Designing a minibinder for ribonuclease P protein component 2

A lone tryptophan sits on a strand of ribonuclease P protein component 2 from Methanococcus maripaludis. The site around it takes in neighboring strands, the N-terminal segment and a basic helix toward the C-terminus. All structures and binding outcomes described here are computed, and none has been measured.

Target sequence: MLKTLPPTLREKKRYVALEIIYEMELSQKDVISVVRNALLNYSGVLGCSRTNPWLIDYGHPYGILRISREEVDTLRSSLSLMGEHKKKPINIRIIGISNSVKHIREKFLHVPHEPYYKVIQKLKRKGPKK

Starting binder, 84 residues: SREAEEIIESLRDIAREIKENGEDLYELIQAYLEELEKGGEEGEEKRRRMLNRIEIQIDFQMQNMSEFIEGARELEEVLRRASQ

The predicted pose of the binder on its target:
């Protein structure tokens, strides 16, 4: 049936600041792949499609992801349930959410980065999710 | 019409994104040019990282611009149908 808006316009956007905690610097291709895999594992193909993630900036250890506004909780759950990449511990934290990329860059990307070894120690005390 | 108003609202959001990303891209390009003026072998890695970020932000801007013109063309179709 006819839609009220084209697909690109029905969807309001949200920008999400990410902090990527992994033993080495991931490429931008790996970052978006890890995010998409987390979404697929949590919400399936349709949930990943609805979230429509797009990496719009990346400078290790920070990235900015654009997603559908309705899927912020989906992304949050997906990333919290993800625990490894290439059989090594990984944590991707949401450190800010905004409707403006400028606010993301100004407010969140100067947050001090937590060293990998400290994050891994915390994950060992809590146990891997699953 | 309500359909047209919704499209216009979305176009305003996209225009804001184009403006804000353009400002960020300008600042990053200026920082890159400043690093070029310094020269030196140690600056090569910093410049490479800046170019990678510039590429990502250009790709994002191109997507925003494509979404704008697509939405504007859809708005024109909506307005044309309403005038028939």
């Amino acid at each position: 049936m006819l839609k009220t808006l084209p697909p690109t316009l029905r969807e309001k956007k949200r920008y999400v600041a990410l902090e990527i905690i992994y033993e080495m610097e991931l490429s931008q291709k790996d970052v978006i792949s890890v995010v998409r895999n987390a979404l697929l594992n949590y919400s399936g193909v349709l949930g990943c499609s609805r979230t429509n993630p797009w990496l719009i900036d990346y400078g290790h250890p920070y990235g900015i992801l654009r997603i559908s506004r309705e899927e912020v909780d989906t992304l949050r759950s997906s990333l919290s349930l993800m625990g490894e990449h290439k059989k090594k511990p990984i944590n991707i934290r949401i450190i800010g959410i905004s409707n403006s990329v400028k606010h993301i860059r100004e407010k969140f990307l100067h947050v001090p980065h937590e060293p990998y070894y400290k994050v891994i120690q915390k994950l060992k005390r809590k146990g891997p999710k699953k | 019409s309500r359909e047209a108003e919704e499209i216009i609202e979305s176009l305003r959001d996209i225009a804001r994104e184009i403006k804000e990303n353009g400002e960020d891209l300008y600042e990053l390009i200026q920082a890159y040019l400043e690093e070029l003026e310094k020269g030196g072998e140690e600056g090569e890695e910093k410049r490479r990282r800046m170019l990678n970020r510039i590429e990502i932000q250009i790709d994002f801007q191109m997507q925003n611009m494509s979404e704008f013109i697509e939405g504007a063309r859809e708005l024109e179709e909506v307005l044309r149908r309403a005038s028939q």

Each design makes replacements in the incumbent, the best binder so far. Replacements always refer to binder positions, and the partners they touch belong to the target.

Q: Design 1 makes E27R in the first helix and Q63R and E74F in the second. The starting binder cannot be placed reliably on the target, so the old contacts are unknown. What do these replacements do to predicted affinity?

A: They raise it greatly, and this becomes the incumbent. Binder Phe74 lies against target Thr4, Leu5 and Pro6, Arg63 against Trp54, and Arg27 against His113. The added packing may outweigh placing these arginines near the target's positive Arg66 and Lys102, though no single replacement can be credited.

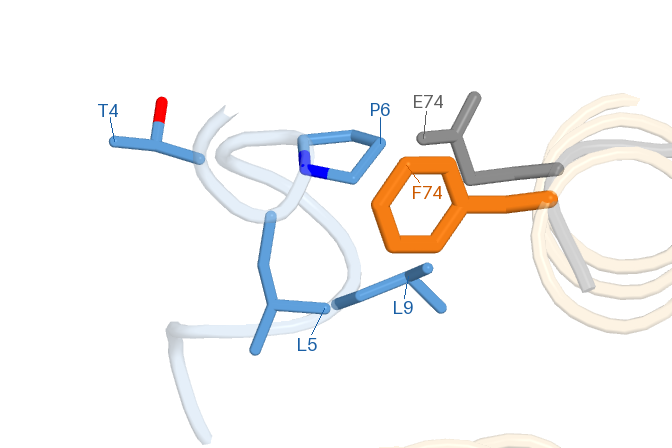
E74F beside target Thr4, Leu5, Pro6 and Leu9, with the old side chain gray, the new one orange and target residues blue. Throughout, dashed lines are the polar contacts of just the one model drawn; the discussion ignores those that don't recur across predictions.

Q: Design 2 makes E44A, R63Q and F74E, all in the second helix. Binder Glu44 has no steady partner, Arg63 rests on target Trp54, and Phe74 covers the N-terminal segment. What is the expected affinity change?

A: A decrease, so the incumbent stays. The pose shifts, with binder Gln63 still on Trp54 and Glu74 touching target Leu5 and Leu9 and pairing with Arg10. New salt bridges apparently fail to repay lost contacts, including binder Glu17's hydrogen bond to target Tyr15.

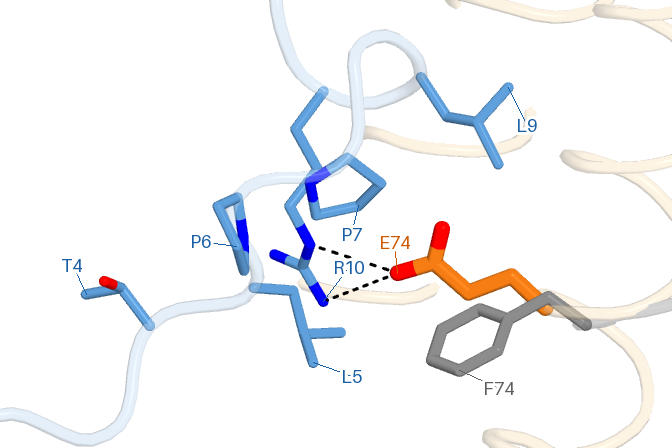
F74E with target Leu5, Pro6, Leu9 and Arg10.

Q: Design 3 makes R49Y, N52W and R81E in the second helix. Binder Arg49 forms a salt bridge with target Glu25, while Asn52 grazes Gln28 and Arg81 grazes Lys3. Is this predicted to be a poorer binder than the incumbent?

A: Yes, far poorer. No reliable pose emerges, so there are no new contacts to read. Losing the salt bridge or accommodating bulky aromatic rings could be responsible.

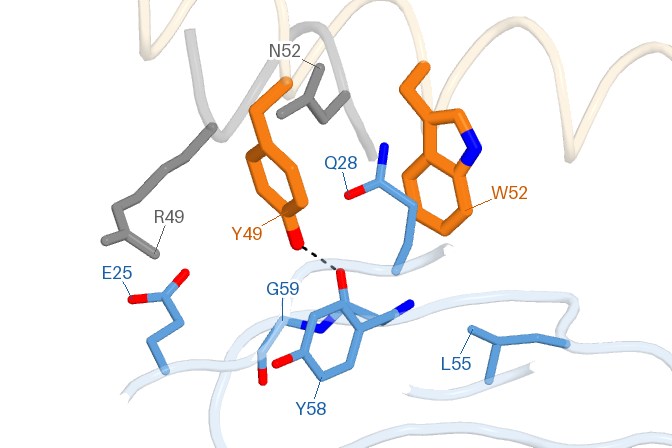
R49Y and N52W with target Glu25, Gln28 and Tyr58.

Q: Design 4 makes R27E, R63Q and S66A. Binder Arg27 and Arg63 touch target His113 and Trp54, while Ser66, in the second helix, has no lasting contact. Would this be expected to mature affinity?

A: No, it erodes predicted affinity. Binder Gln63 hydrogen-bonds to Trp54, but Glu27 and Ala66 find no partner. The pose shifts, and the cost may lie in binder Ile7 and Ser10 leaving target Leu5 and Leu9.

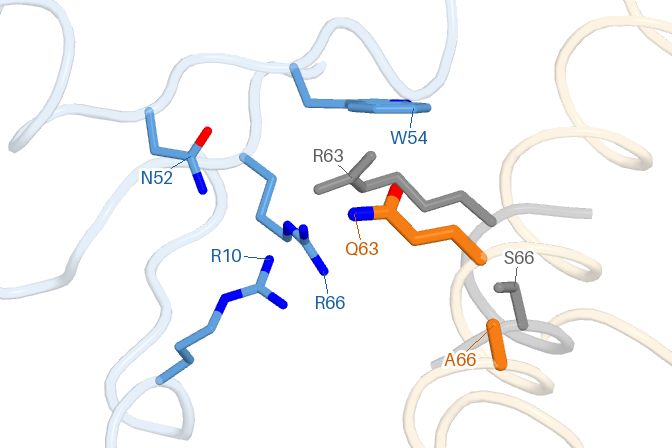
R63Q and S66A with target Trp54 and Arg66.

Q: Design 5 makes R27E, I56L and R63T. The two arginines touch target His113 and Trp54, and binder Ile56, in the second helix, nestles against target Gln28, Ile56, Asp57 and Tyr58. What happens to computed affinity?

A: It is about unchanged, and the incumbent stays. Despite a shifted pose, binder Leu56 keeps the same partners and Thr63 still meets Trp54, while Glu27 has none. Leucine seems an adequate stand-in for the similarly sized isoleucine.

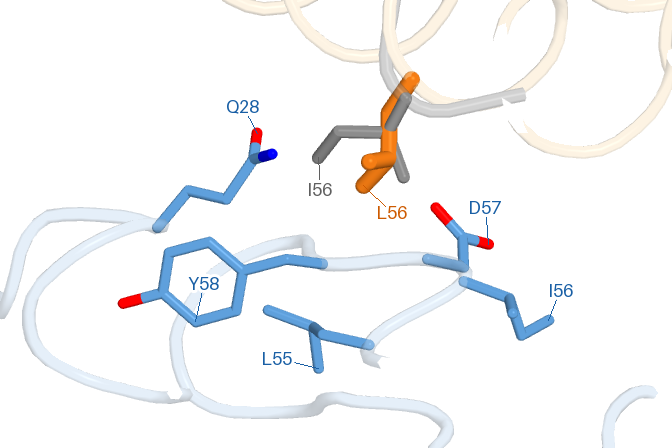
I56L with target Gln28, Ile56, Asp57 and Tyr58.

Q: Design 6 makes S10Y, E70Q and F74E. Binder Ser10, in the first helix, hydrogen-bonds to the backbone of target Leu9. In the second, Glu70 touches Pro6 and Phe74 covers Thr4 through Pro6. What affinity change is expected?

A: A decrease. Binder Tyr10 keeps the backbone bond, Gln70 only brushes Leu9, and Glu74 pairs with target Arg10. The pose shifts and hydrogen bonds to target Tyr15 and Arg105 disappear, suggesting that changes at one end disturb the wider interface.

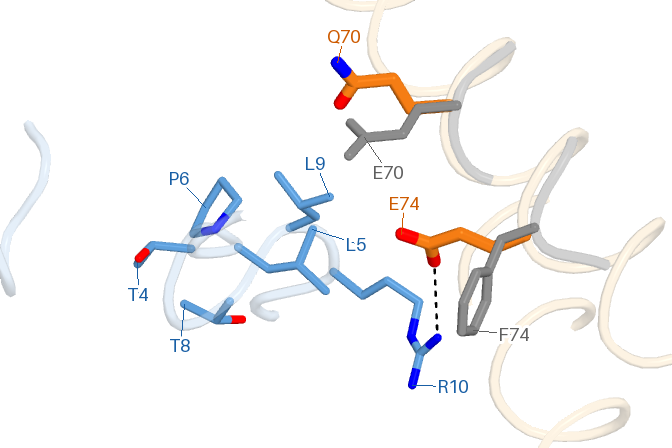
F74E and E70Q with target Pro6, Leu9 and Arg10.

Q: Design 7 makes E17M, N52M and E70Q. Binder Glu17, in the first helix, hydrogen-bonds to target Tyr15, Asn52 grazes Gln28, and Glu70 touches Pro6. Is the variant modelled as a poorer binder?

A: Yes, and it adopts a different pose. Binder Met17 lies on target Trp54 and Ile56, Met52 on Leu40 and Val45, and Gln70 on Leu9. Trading a directional polar contact for flexible, greasy side chains may leave the original placement less well defined.

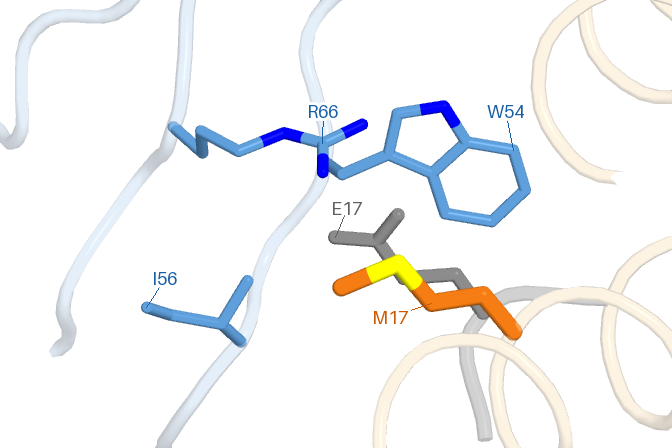
E17M with target Trp54, Ile56 and Arg66, the old binder overlaid on the new pose.

Q: Design 8 makes I14V, Q57M and F74E. Binder Ile14, in the first helix, skims target Leu9. In the second, Gln57 hydrogen-bonds to target Asp57 and touches Arg105, while Phe74 covers Thr4 through Pro6. Is this predicted to mature affinity?

A: Yes, by a large margin, making it the incumbent. Binder Met57 lies along Arg105, while Val14 and Glu74 make only glancing contact. Binder Asp24 gains target Val111, and Arg53 bonds to the backbone of Leu109. Methionine may suit the hydrocarbon stem of Arg105, although its effect is not isolated.

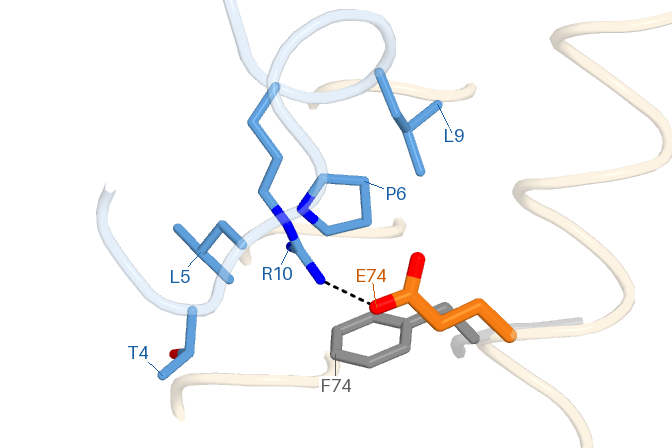
F74E with target Thr4, Leu5, Pro6 and Leu9.

Q: Design 9 makes V14I, N64V and E74F. The old contacts are all light: binder Val14 with target Leu9, Asn64 in the second helix with Arg66, and Glu74 with Pro6 and Leu9. What does this do to predicted affinity?

A: It raises it slightly, and these replacements carry forward. Binder Ile14 and Val64 remain marginal, while Phe74 settles on target Leu5, Pro6 and Leu9. A ring on this nonpolar patch plausibly helps a little, though contacts with target Val101 and Pro112 are lost elsewhere.

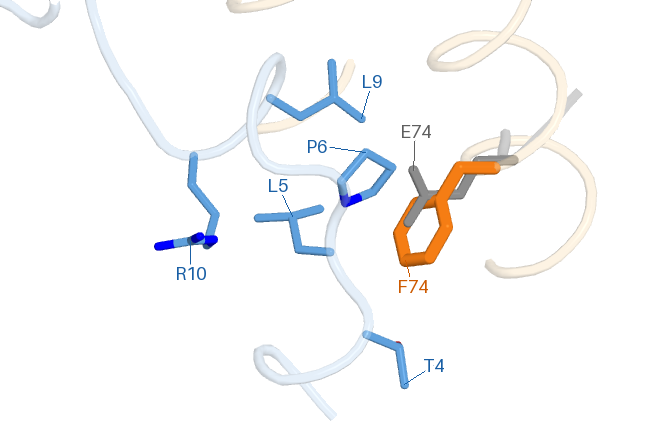
E74F with target Leu5, Pro6 and Leu9.

Q: Design 10 makes N21Y, D24M and I56L. In the binder's first helix, Asn21 hydrogen-bonds to target Arg105, and Asp24 forms a salt bridge with it. Binder Ile56 sits against target Gln28 and Ile56 through Tyr58. What is the expected affinity change?

A: A large decrease. In a shifted pose, binder Tyr21 reaches target Ile56 and Val101, Met24 touches Val101 and Arg105, and Leu56 keeps only Gln28 and Asp57. Since design 5 tolerates I56L, stripping Arg105 of these polar partners is the likelier cause.

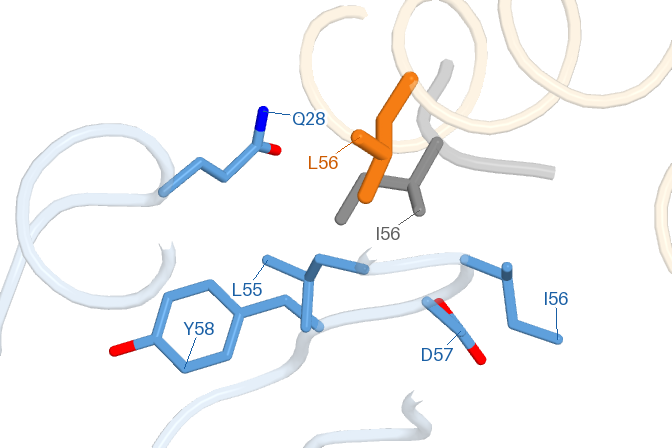
I56L with target Gln28 and Leu55 through Tyr58.

Q: Design 11 makes D13Y, M57Q and F74Y. Binder Asp13, in the first helix, pairs with target Lys12, Met57 rests on Asp57 and Arg105, and Phe74 covers Leu5, Pro6 and Leu9. Is a poorer binder predicted?

A: Yes. Binder Tyr13 meets target Lys13 and Tyr15, Gln57 hydrogen-bonds to Asp57, and Tyr74 keeps the old ring's partners. The missing salt bridge or the missing methionine could each explain the decline.

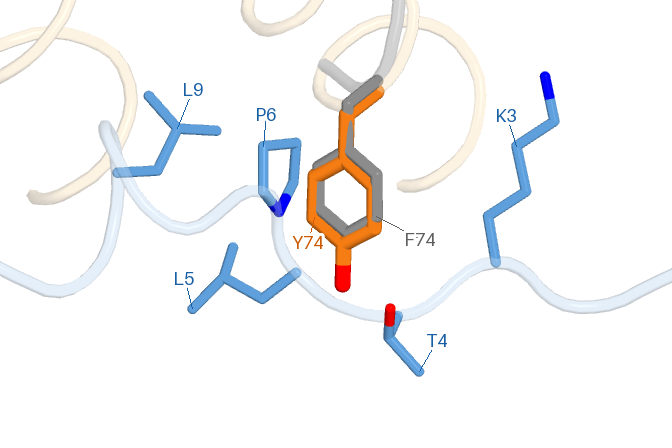
F74Y with target Leu5, Pro6 and Leu9.

Q: Design 12 makes D13E, R53N and R81H. Binder Asp13 pairs with target Lys12. In the second helix, Arg53 pairs with Asp57 and bonds to the backbone of Leu109 and His110, while Arg81 has no steady partner. Would this be expected to mature affinity?

A: No, predicted affinity erodes sharply, and the binder can no longer be placed with confidence. The leading suspect is R53N, since asparagine lacks the charge and reach that link the target's strand and loop, but the other replacements may contribute.

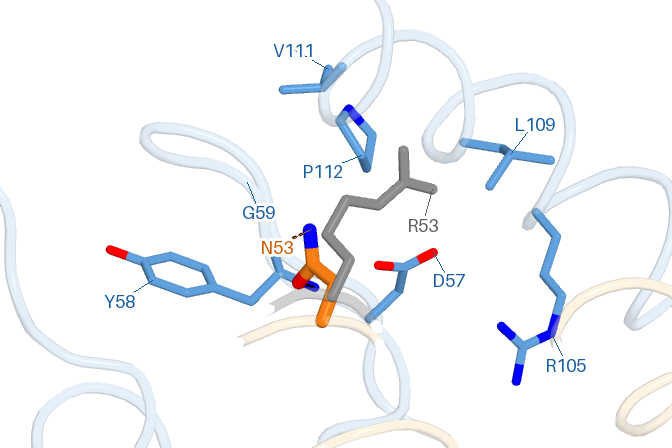
R53N with target Asp57, Arg105 and Leu109.

Q: Design 13 makes I54V, I56M and F74E in the second helix. Binder Ile54 has no lasting contact, Ile56 sits against target Gln28 and Ile56 through Tyr58, and Phe74 covers the nonpolar N-terminal patch. What happens to modelled affinity?

A: It stays about level, and the incumbent remains. Binder Val54 has no partner, Met56 trades target Ile56 for Leu55, and Glu74 touches Pro7 and pairs with Arg10. Binder Glu3 and Glu6 also pair with Arg10, perhaps offsetting the lost packing.

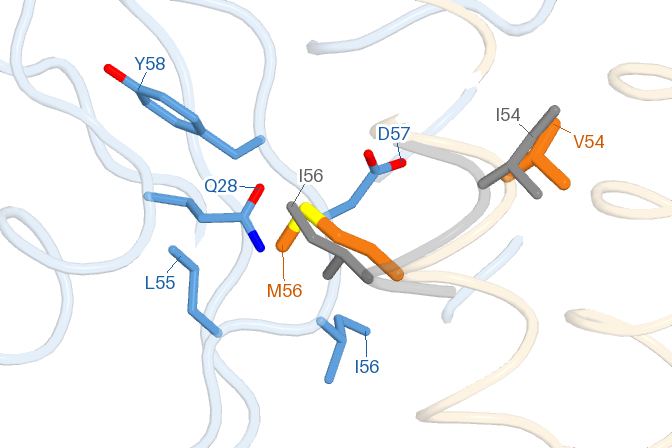
I56M and I54V with target Gln28, Leu55, Asp57 and Tyr58.

Q: Design 14 makes R27E, R63Q and F74E. Binder Arg27 lies near target Lys102, Arg63 on Trp54, and Phe74 on Leu5, Pro6 and Leu9. What affinity change is expected?

A: None to speak of, so the incumbent holds. Binder Glu27 pairs with Lys102, Gln63 keeps Trp54, and Glu74 touches target Lys3 through Leu5. This design differs from the start only by Q57M and N64V, so with that pair present, the replacements of design 1 appear dispensable as a group.

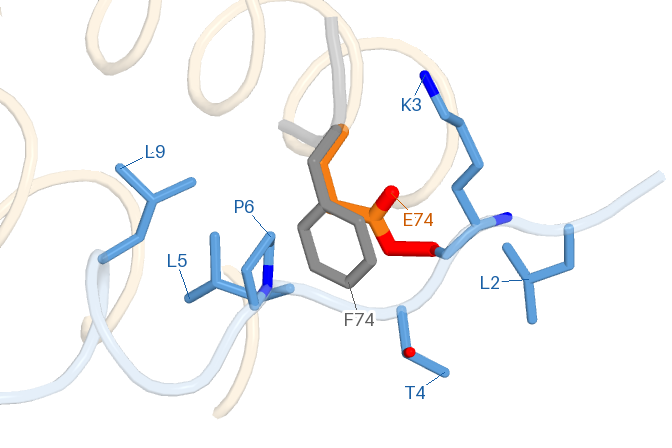
F74E with target Lys3, Thr4 and Leu5.

Q: Design 15 makes D24Y and L28M in the first helix and E67W in the second. Binder Asp24 pairs with target Arg105, Leu28 skims Val111, and Glu67 touches Thr8 and pairs with Arg66. Is this computed to be a poorer binder?

A: Yes, much poorer. The pose shifts, with binder Tyr24 bonding to target Asp57, Met28 grazing it, and Trp67 lying on Thr8, Trp54 and Arg66. The rings still touch the target's arginines, but packing seems a poor substitute for complementary charge.

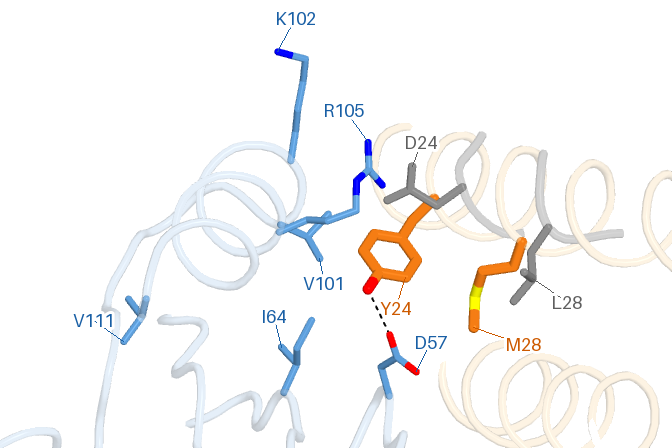
D24Y and L28M with target Asp57, Arg105 and Val111.

Q: Design 16 makes E9D, D13A and R63F. In the binder's first helix, Glu9 brushes target Lys12 and Asp13 forms a salt bridge with it, while Arg63 in the second rests on Trp54. Is this predicted to mature affinity?

A: No, to erode it. Binder Asp9 and Ala13 have no steady partners, and Phe63 stays on Trp54. Any relief of repulsion near target Arg66 is probably outweighed by abandoning Lys12, consistent with design 11.

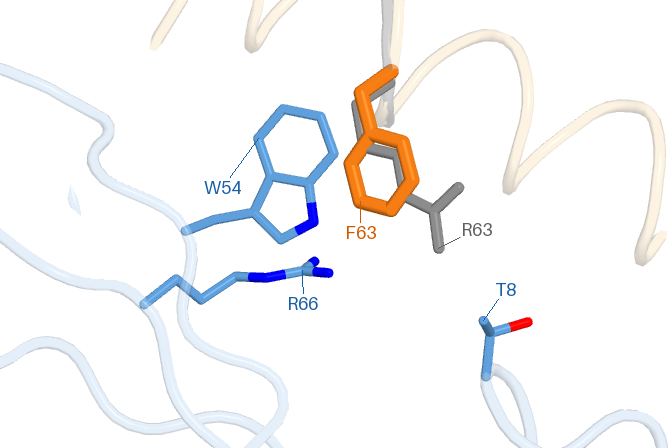
R63F with target Thr8, Trp54 and Arg66.

Q: Design 17 makes I14Y, R53K and F60Y. Binder Ile14 skims target Leu9, Arg53 links Asp57 to the backbone of Leu109 and His110, and Phe60, in the second helix, lies on target Ile56 and Arg66. What does this do to predicted affinity?

A: It lowers it greatly. Binder Tyr14 bonds to the backbone of target Thr8, and Tyr60 adds Trp54. Binder Lys53 keeps the salt bridge but exchanges the loop bonds for target Tyr116. Charge alone may not replace arginine's branched hydrogen-bonding group, though either tyrosine could also drive the accompanying shift in pose.

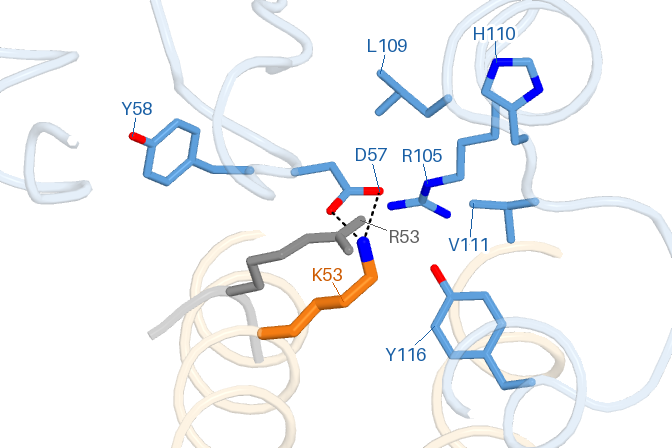
R53K with target Asp57, Leu109, His110 and Tyr116.

Q: Design 18 makes R27E, M57K and F74E. Binder Arg27 lies near target Lys102, Met57 on Asp57 and Arg105, and Phe74 on the N-terminal patch. What is the expected affinity change?

A: A decrease. In a shifted pose, binder Glu27 grazes target His113 and Tyr116, Glu74 touches Pro6 and Leu9, and Lys57 pairs with Asp57 but sits near Arg105. Design 14 tolerates both glutamates, which points to lysine's positive charge as the likely problem.

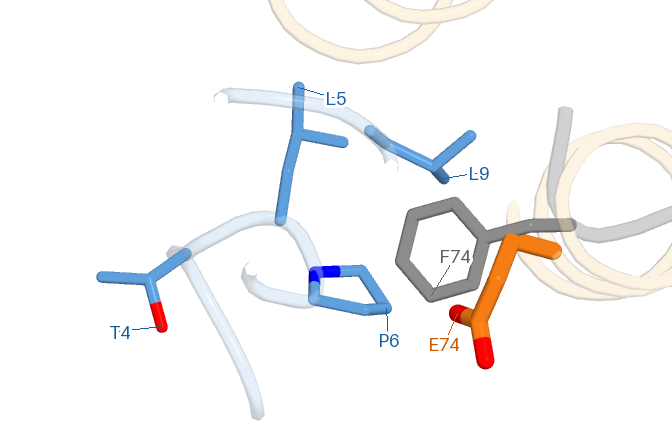
F74E with target Leu5, Pro6 and Leu9.

The best overall is design 9, carrying E27R, Q57M, Q63R, N64V and E74F. It has a confidently modelled interface and is predicted to bind far better than the start.

Final sequence: SREAEEIIESLRDIAREIKENGEDLYRLIQAYLEELEKGGEEGEEKRRRMLNRIEIMIDFQMRVMSEFIEGARFLEEVLRRASQ

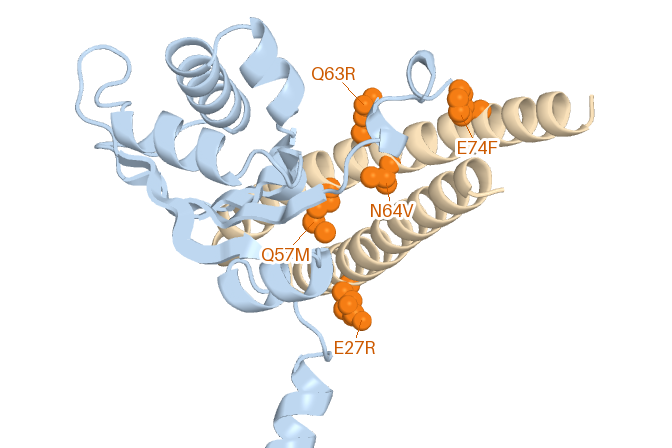
The whole final complex, with the target pale blue, the binder pale orange and side chains that differ from the start as orange spheres.

Because replacements come in groups, the preferences of single positions remain inferences. The predictions favor a polar first helix on the binder: Asp13 for target Lys12, Glu17 for Tyr15 and Arg66, and Asn21 and Asp24 for Arg105. Binder Glu20, never varied, bonds to target Ser100 and the backbone of Val101 and Lys102, while binder Ile7 and Ser10 hold target Leu5 and Leu9.

On the second helix they favor a nonpolar center, with an aliphatic residue or methionine at 56, methionine at 57 against target Arg105, and phenylalanine at 60. Charged binder residues flank it: Arg49 for target Glu25, Arg53 for Asp57 and the loop backbone, and Glu67 for Arg66. Binder positions 27, 63 and 74 are more forgiving, even though 63 faces the tryptophan. The predictions disfavor trading the salt bridges at 13, 24, 49 and 67 for uncharged side chains, shortening Arg53, or placing a positive charge at 57.